Client: The target is a PEP-CTERM sorting domain-containing protein from Aquincola: MSACNLRSIVAAAALVAASAAGAADFTVSAKDNCACDNATGAATVSLLAGQSFSVSVNPSQLWAAGDELRWSNADGLVGDRYATLNDGSGQPVGTQIGMSFGNLTQGSLAAPYGALVGQIGGGDFFLVGTSYTGQAASAGLLKLYYWDAGSADNIGSITASVNVSAVPEPGTYALMAGGLALVGFLARRRRA

The starting minibinder is: MSDEEMERKARIMLTRLAKRLRRRHPGMSDDEIEEKLYRQFMKGPPHLGDDWFNRFIRRLRAQ

Predicted complex (target, then binder):
């Protein structure tokens, strides 16, 4: 005989916990997912309004806005960068491969060229970088972009790990449903 | 960033790209190199305009 009662209780708690989606990896291409040239961003996860989520990218993963001096990680072109072994740049170790180039402004966001940027649904762009934690301002699909004004000579891709937290107040929904059921049960027990 | 700093960064970036293209692709024509430089220049950063780029190319050719 199976332990149905224990699994039923765990299943109710696991149902609440199962609304807490886990982490998933998504490739974002500097060329194909540029916030430019009518490209659409890399689709990731759908979010509910108010839902907490995080995005992380290995800070050693590099991509580029062009062949020379435009290599950066997902934080973008924010300072001098020198080549390291097997970094994807194809340059000898110690060669300068990046430098700062200031901000690009599109919509309401001013952010470094080459940064990882997000958008939820048709909402405002926001800076992600190598590490981001926040809440969805509105429901929608989270898309990730390479922040640049043109895509033609963009190089490389990064892997973004997207982690979505539990649906806000899953215990609240259970308590509300249980409370309504209890009220309805007590009302039906009344003798007329 | 000042206009002078932007011009300096543009000269550094474009000069290094030209040298790398010639080293990596010795058969590439001057016209093809200039097209690749212009493409990088037009997308930015930095954004300086076509007159600046044409002066840069003339100076580069004179060397």
């Amino acid at each position: 005989m199976s332990a149905c009662n224990l699994r039923s209780i765990v299943a109710a708690a696991a149902l609440v916990a199962a609304s807490a989606a886990g982490a998933a990896d998504f490739t974002v291409s500097a060329k194909d997912n540029c916030a430019c040239d009518n490209a659409t961003g890399a689709a990731t996860v759908s979010l509910l309004a108010g839902q907490s989520f995080s995005v992380s990218v290995n800070p050693s993963q590099l991509w580029a806005a062009g062949d020379e001096l435009r290599w950066s990680n997902a934080d973008g072109l924010v300072g001098d960068r020198y080549a390291t072994l097997n970094d994807g740049s194809g340059q000898p170790v110690g060669t300068q491969i990046g430098m700062s180039f200031g901000n690009l402004t599109q919509g309401s966001l001013a952010a470094p060229y080459g940064a990882l940027v997000g958008q939820i649904g048709g909402g405002d762009f926001f800076l992600v970088g190598t590490s981001y934690t926040g809440q969805a301002a509105s429901a929608g699909l989270l898309k990730l972009y390479y922040w640049d004004a043109g895509s033609a000579d963009n190089i490389g891709s990064i892997t973004a790990s997207v982690n979505v937290s539990a649906v806000p107040e899953p215990g609240t929904y259970a308590l509300m449903a249980g409370g309504l059921a209890l009220v309805g049960f007590l009302a039906r027990r009344r003798r007329a | 960033m000042s206009d002078e700093e932007m011009e300096r960064k543009a000269r550094i970036m474009l000069t290094r790209l030209a040298k790398r293209l010639r080293r990596r692709h010795p058969g590439m024509s001057d016209d093809e190199i200039e097209e690749k430089l212009y493409r990088q220049f037009m997308k930015g950063p930095p954004h300086l305009g076509d007159d600046w780029f044409n002066r840069f190319i003339r100076r580069l050719r004179a060397q």

Consultant: Every structure and every effect on binding discussed here is computed, not measured.

Client: What does K9R do in the binder's first helix?

Consultant: K9 packs against the target's M99 and hydrogen-bonds to S100, including its backbone. The substitution is expected to hurt. The mutant has no reliable docking, so although the charge is kept, arginine's larger head may fit poorly in this design.

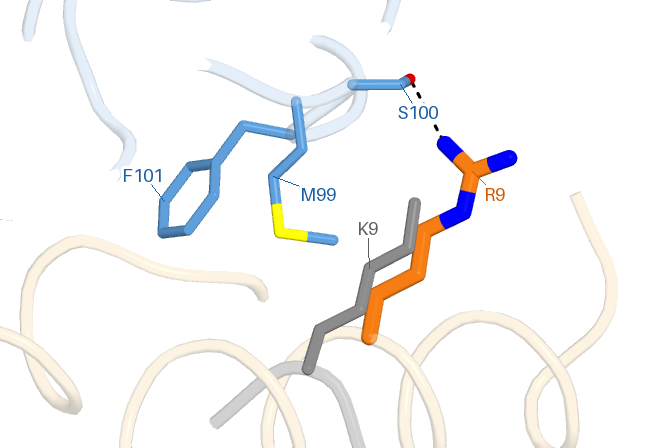
K9R beside target M99, S100 and F101, with the old side chain gray, the new one orange and target residues blue. Dashes in these pictures mark polar contacts in a single prediction; the text follows the consensus of the predictions, so the two can differ.

Client: And L17I, farther along that helix?

Consultant: L17 rests against the target's E68. Isoleucine is expected to hurt, and the binder's placement becomes uncertain. Branching next to the backbone may spoil the fit and suit the helix less well.

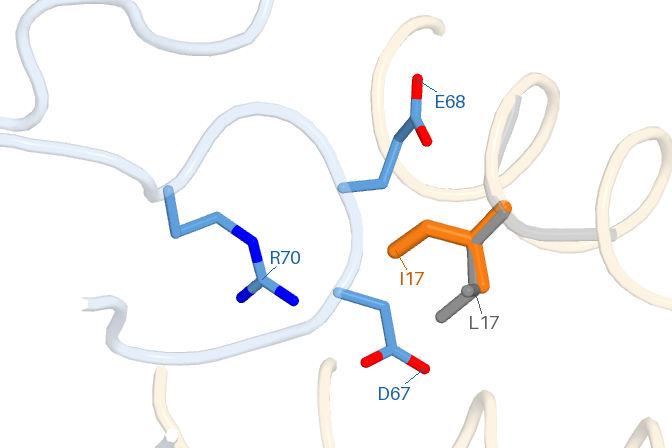
L17I overlaid on the incumbent's pose, near target D67, E68 and R70.

Client: What about Q40M in the second helix?

Consultant: Q40 hydrogen-bonds to the target's R70 and D153 and also packs on D153. I expect this mutant to hurt. No dependable complex emerges, plausibly because methionine cannot replace an amide that both donates and accepts hydrogen bonds.

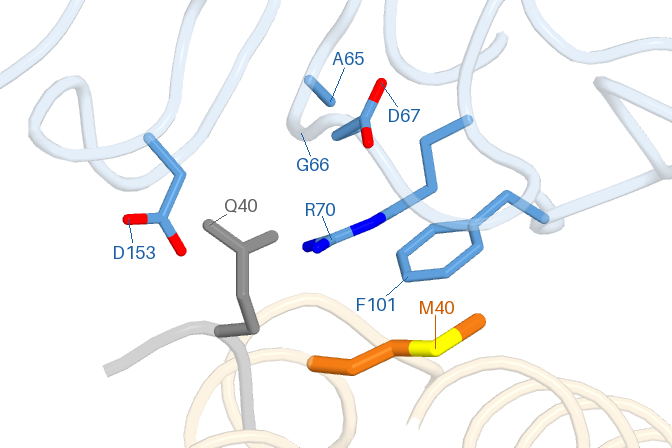
Q40M among target residues including R70, F101 and D153.

Client: How does M13L fare?

Consultant: M13, in the first helix, lies against the target's R70. The change is expected to make little difference, so the starting design remains the incumbent. Leucine touches E68, R70 and F101, which suggests that another hydrophobic side chain of similar size can fill the space.

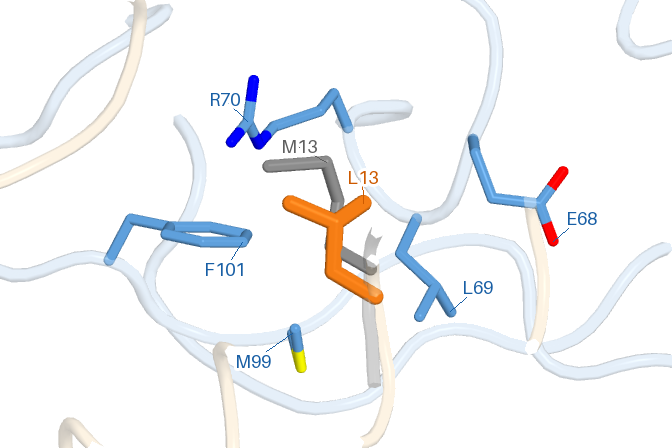
M13L with target E68, L69, R70, M99 and F101.

Client: What happens with L60W in the third helix?

Consultant: L60 has no lasting contact with the target. Tryptophan is expected to help, and this mutant becomes the incumbent. W60 makes no lasting contact either, so the interface does not explain the gain; an effect on the binder's own packing is possible.

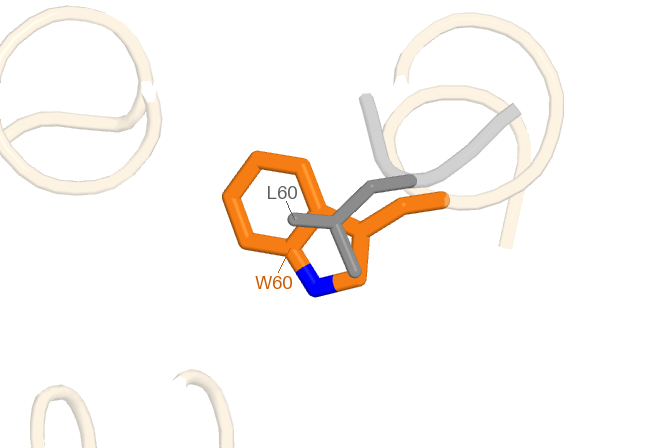
L60W, with no target residue near enough to show.

Client: And K9R with W60 in place?

Consultant: The lysine still meets the target's M99 and S100. Here the substitution is expected to hurt badly. Again the binder finds no convincing position, so W60 does not appear to make arginine acceptable.

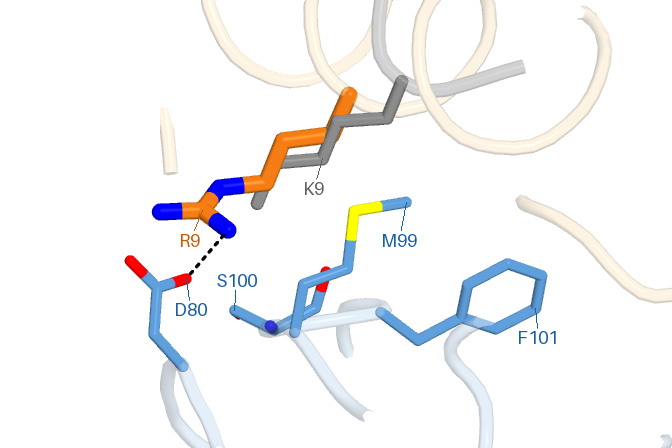
K9R near target D80, M99, S100 and F101.

Client: What about R39A together with H47L?

Consultant: R39, in the second helix, only grazes the target's D153, while H47, in the following loop, packs against and hydrogen-bonds to Y113. Together they are expected to hurt severely, leaving the docking unresolved. Losing a positive charge near D153 or the bond to Y113 could matter, but the two cannot be separated.

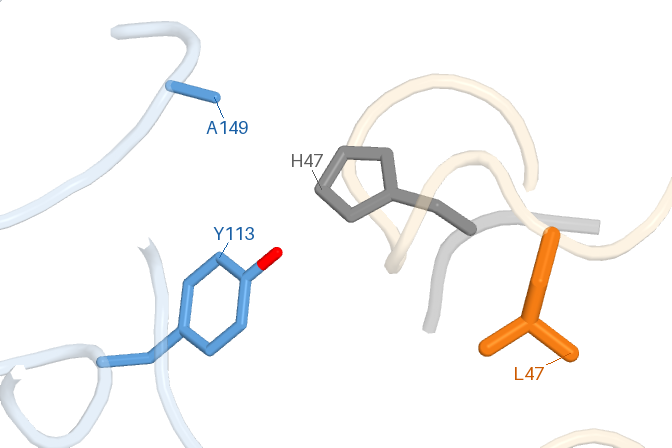
H47L from the double mutant, overlaid on the incumbent's pose near target Y113 and A149.

Client: What does G44L do in that loop?

Consultant: G44 just brushes the target's A65, R70 and D148. Leucine is expected to help greatly, and it joins W60 in the incumbent. L44 packs on F101, probably covering aromatic surface that glycine cannot reach.

Other contacts adjust too. The binder's M13 trades E68 for F101, R20 packs on E68, and R39 forms a salt bridge with D153. K43 leaves the target's A152, and the backbone of P45 loses its hydrogen bond to R70.

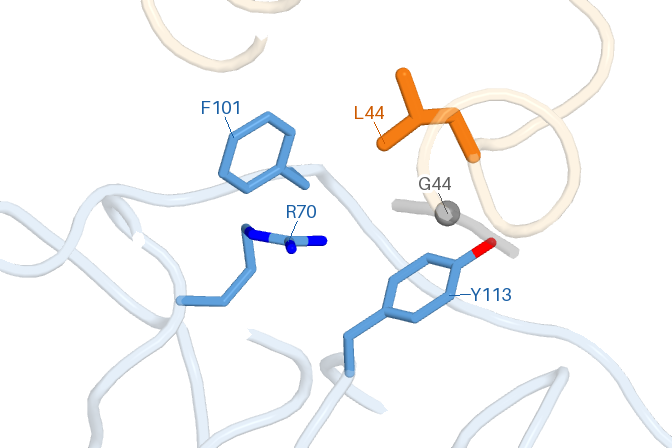
G44L with target R70, F101 and Y113.

Client: And its neighbor, with K43Q?

Consultant: K43, in the second helix, forms a salt bridge with the target's D148 and hydrogen-bonds to N154 and the backbones of A65 and G150. Its own backbone bonds to Y113, and its charge lies near the similarly charged R70. Glutamine is expected to hurt a great deal. The complex becomes uncertain, suggesting that a positive charge among those oxygens is worth more than any repulsion from R70.

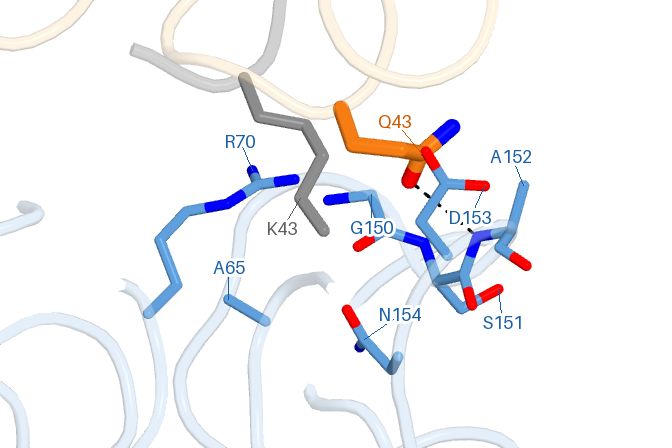
K43Q among target residues including A65, R70, G150 and N154.

Client: How about M6I?

Consultant: M6 reaches from the first helix to the target's F101. A large penalty is predicted: isoleucine is expected to hurt. I6 keeps no consistent target contact, probably because the shorter, branched side chain falls short of the ring.

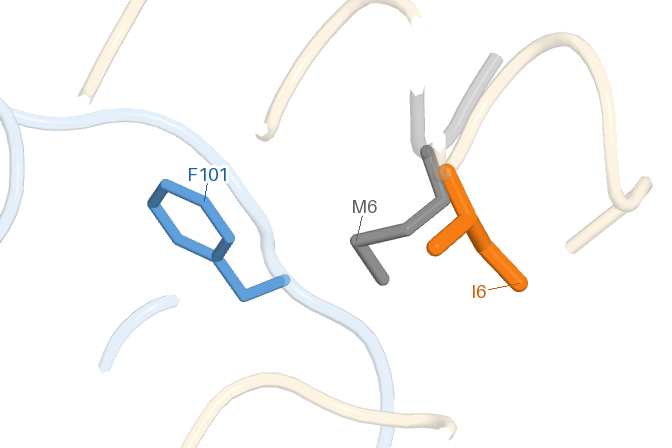
M6I beside target F101.

Client: What comes of L44N?

Consultant: L44 packs on the target's F101. Asparagine is expected to hurt considerably, with no trustworthy binding position. It resembles leucine in shape but is polar, so hydrophobic character seems to be what this site rewards.

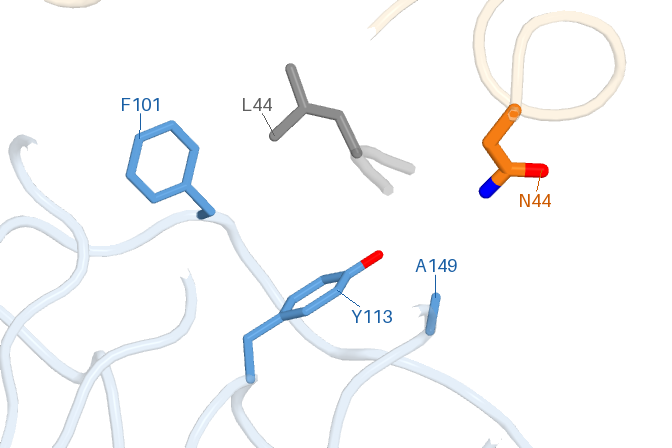
L44N overlaid on the incumbent's pose, near target F101, Y113 and A149.

Client: And K9G?

Consultant: In the incumbent, K9 packs on the target's M99 and bonds to the S100 backbone. Removing its side chain is expected to hurt heavily. The docking is no longer well defined; glycine can supply neither side-chain interaction and may also loosen the helix.

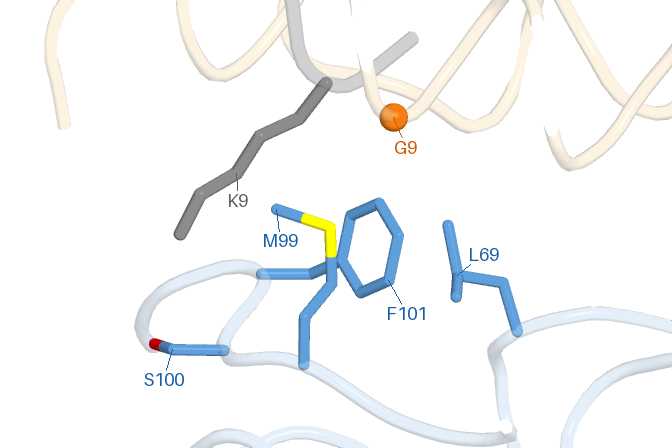
K9G with target L69, M99, S100 and F101.

Client: What about K9R combined with N54D?

Consultant: K9 has those same contacts, and N54, in the third helix, has no persistent ones. The pair is expected to help, and both enter the incumbent. R9 keeps M99 and the S100 backbone bond and adds packing on F101, while D54 stays off the interface.

Arginine alone did poorly before L44 arrived. The adjusted interface may now accommodate it, or D54 may contribute indirectly, so neither substitution can take the credit alone.

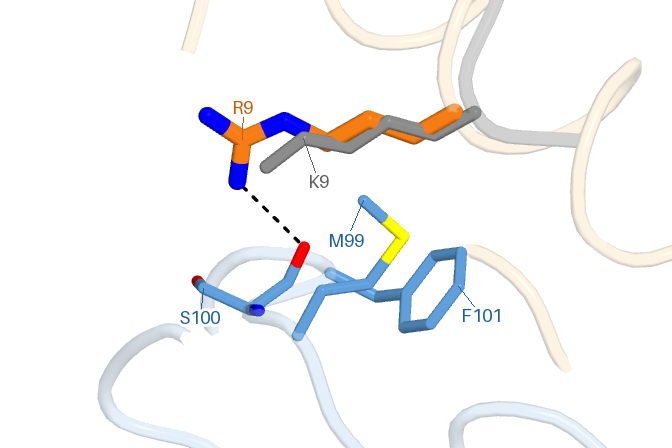
K9R from the double mutant, with target M99, S100 and F101.

Client: What does R55E do?

Consultant: R55, also in the third helix, has no regular partner on the target. Reversing its charge is expected to leave binding about the same, and the incumbent keeps R55. Glutamate finds no partner either, which probably explains the tolerance.

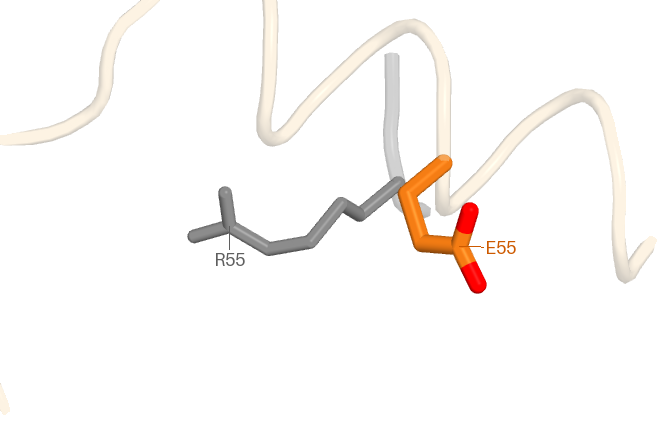
R55E, with no target residue within drawing range.

Client: And K43E?

Consultant: K43 retains its hydrogen bonds and its salt bridge to the target's D148, and packs along D148, A149 and G150. This reversal is expected to hurt sharply. No credible docking remains. Glutamate might attract R70, but it would face D148 and oxygens that want a donor, consistent with the glutamine result.

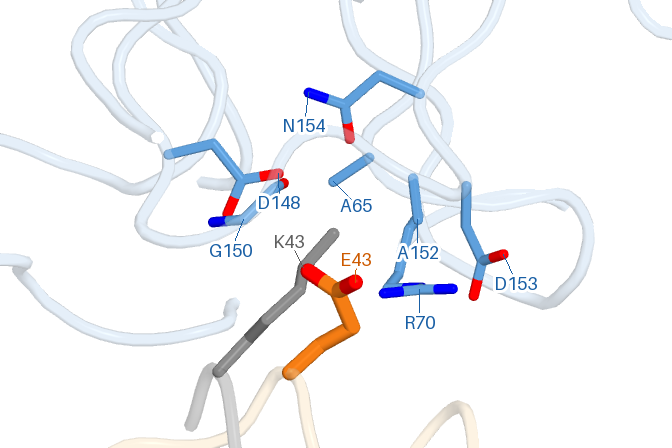
K43E among target residues including A65, R70, D148, G150 and N154.

Client: How does M13A turn out?

Consultant: M13 now sits against the target's L69 and F101. I expect alanine to hurt substantially, and the binder's position is left in doubt. Since leucine was tolerated in the starting design, hydrophobic bulk probably matters more than methionine itself.

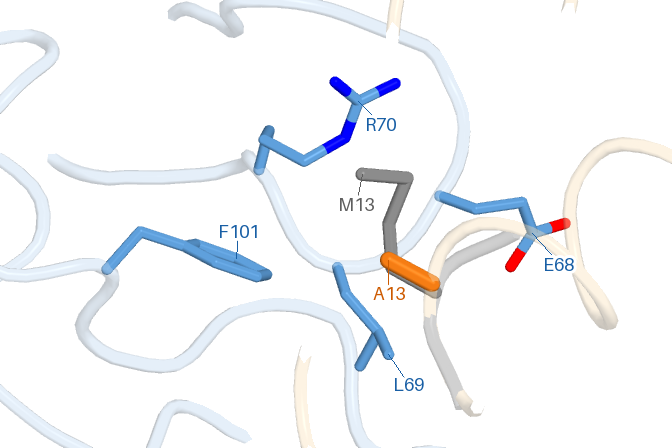
M13A overlaid on the incumbent's pose, near target E68, L69, R70 and F101.

Client: What about Q40M on the current incumbent?

Consultant: Q40 still hydrogen-bonds to the target's R70 and D153. The mutant is expected to hurt markedly. M40 packs on R70 and F101, and the binder shifts. Its R20 gains contacts with L69 and the Q96 backbone, and R24 bonds to Q91, but M1 and M6 leave F101 and R9 leaves M99. The glutamine's hydrogen bonds likely help hold the binder in register.

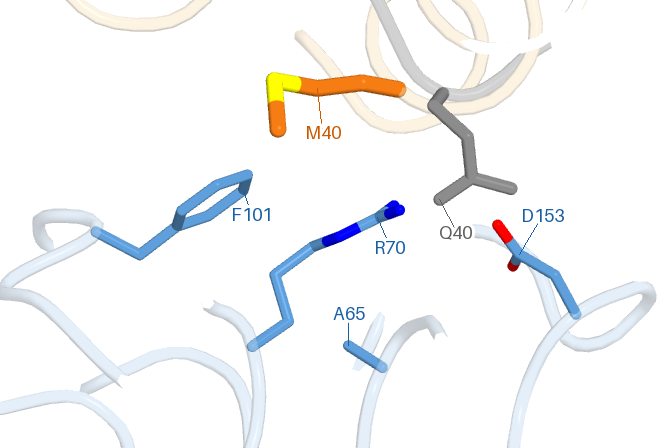
Q40M with target A65, R70, F101 and D153.

Client: Which design comes out best?

Consultant: The incumbent carrying K9R, G44L, N54D and L60W. It is predicted to bind far better than the start, with a confidently modelled interface.

Its sequence is: MSDEEMERRARIMLTRLAKRLRRRHPGMSDDEIEEKLYRQFMKLPPHLGDDWFDRFIRRWRAQ

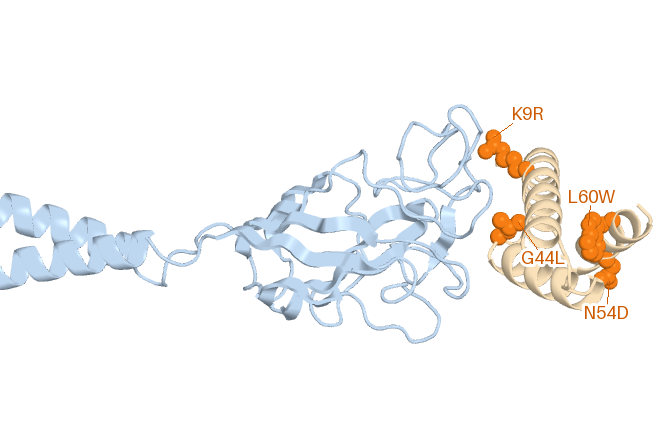
The final complex, with the target pale blue, the binder pale orange and side chains that differ from the start as orange spheres.

Client: So what does this target want from a binder?

Consultant: The predictions favor hydrophobic cover for the target's F101: a long methionine at binder position 6, a bulky nonpolar residue at 13 and leucine at 44. Position 9 favors a long, positive side chain reaching M99 and the S100 backbone, with arginine favored only in the design that also has L44 and D54.

On the polar side, they favor lysine at 43 for the target's D148 and nearby oxygens, and glutamine at 40 for R70 and D153. The binder's R16 and R20 pair with E68, which L17 also touches, and R39 pairs with D153, though none of those arginines was varied alone. W60 is favored for reasons the contacts leave open.

They argue against shrinking 9 or 13, isoleucine at 6 or 17, methionine at 40, a neutral or negative residue at 43, asparagine at 44, and replacing R39 and H47 together.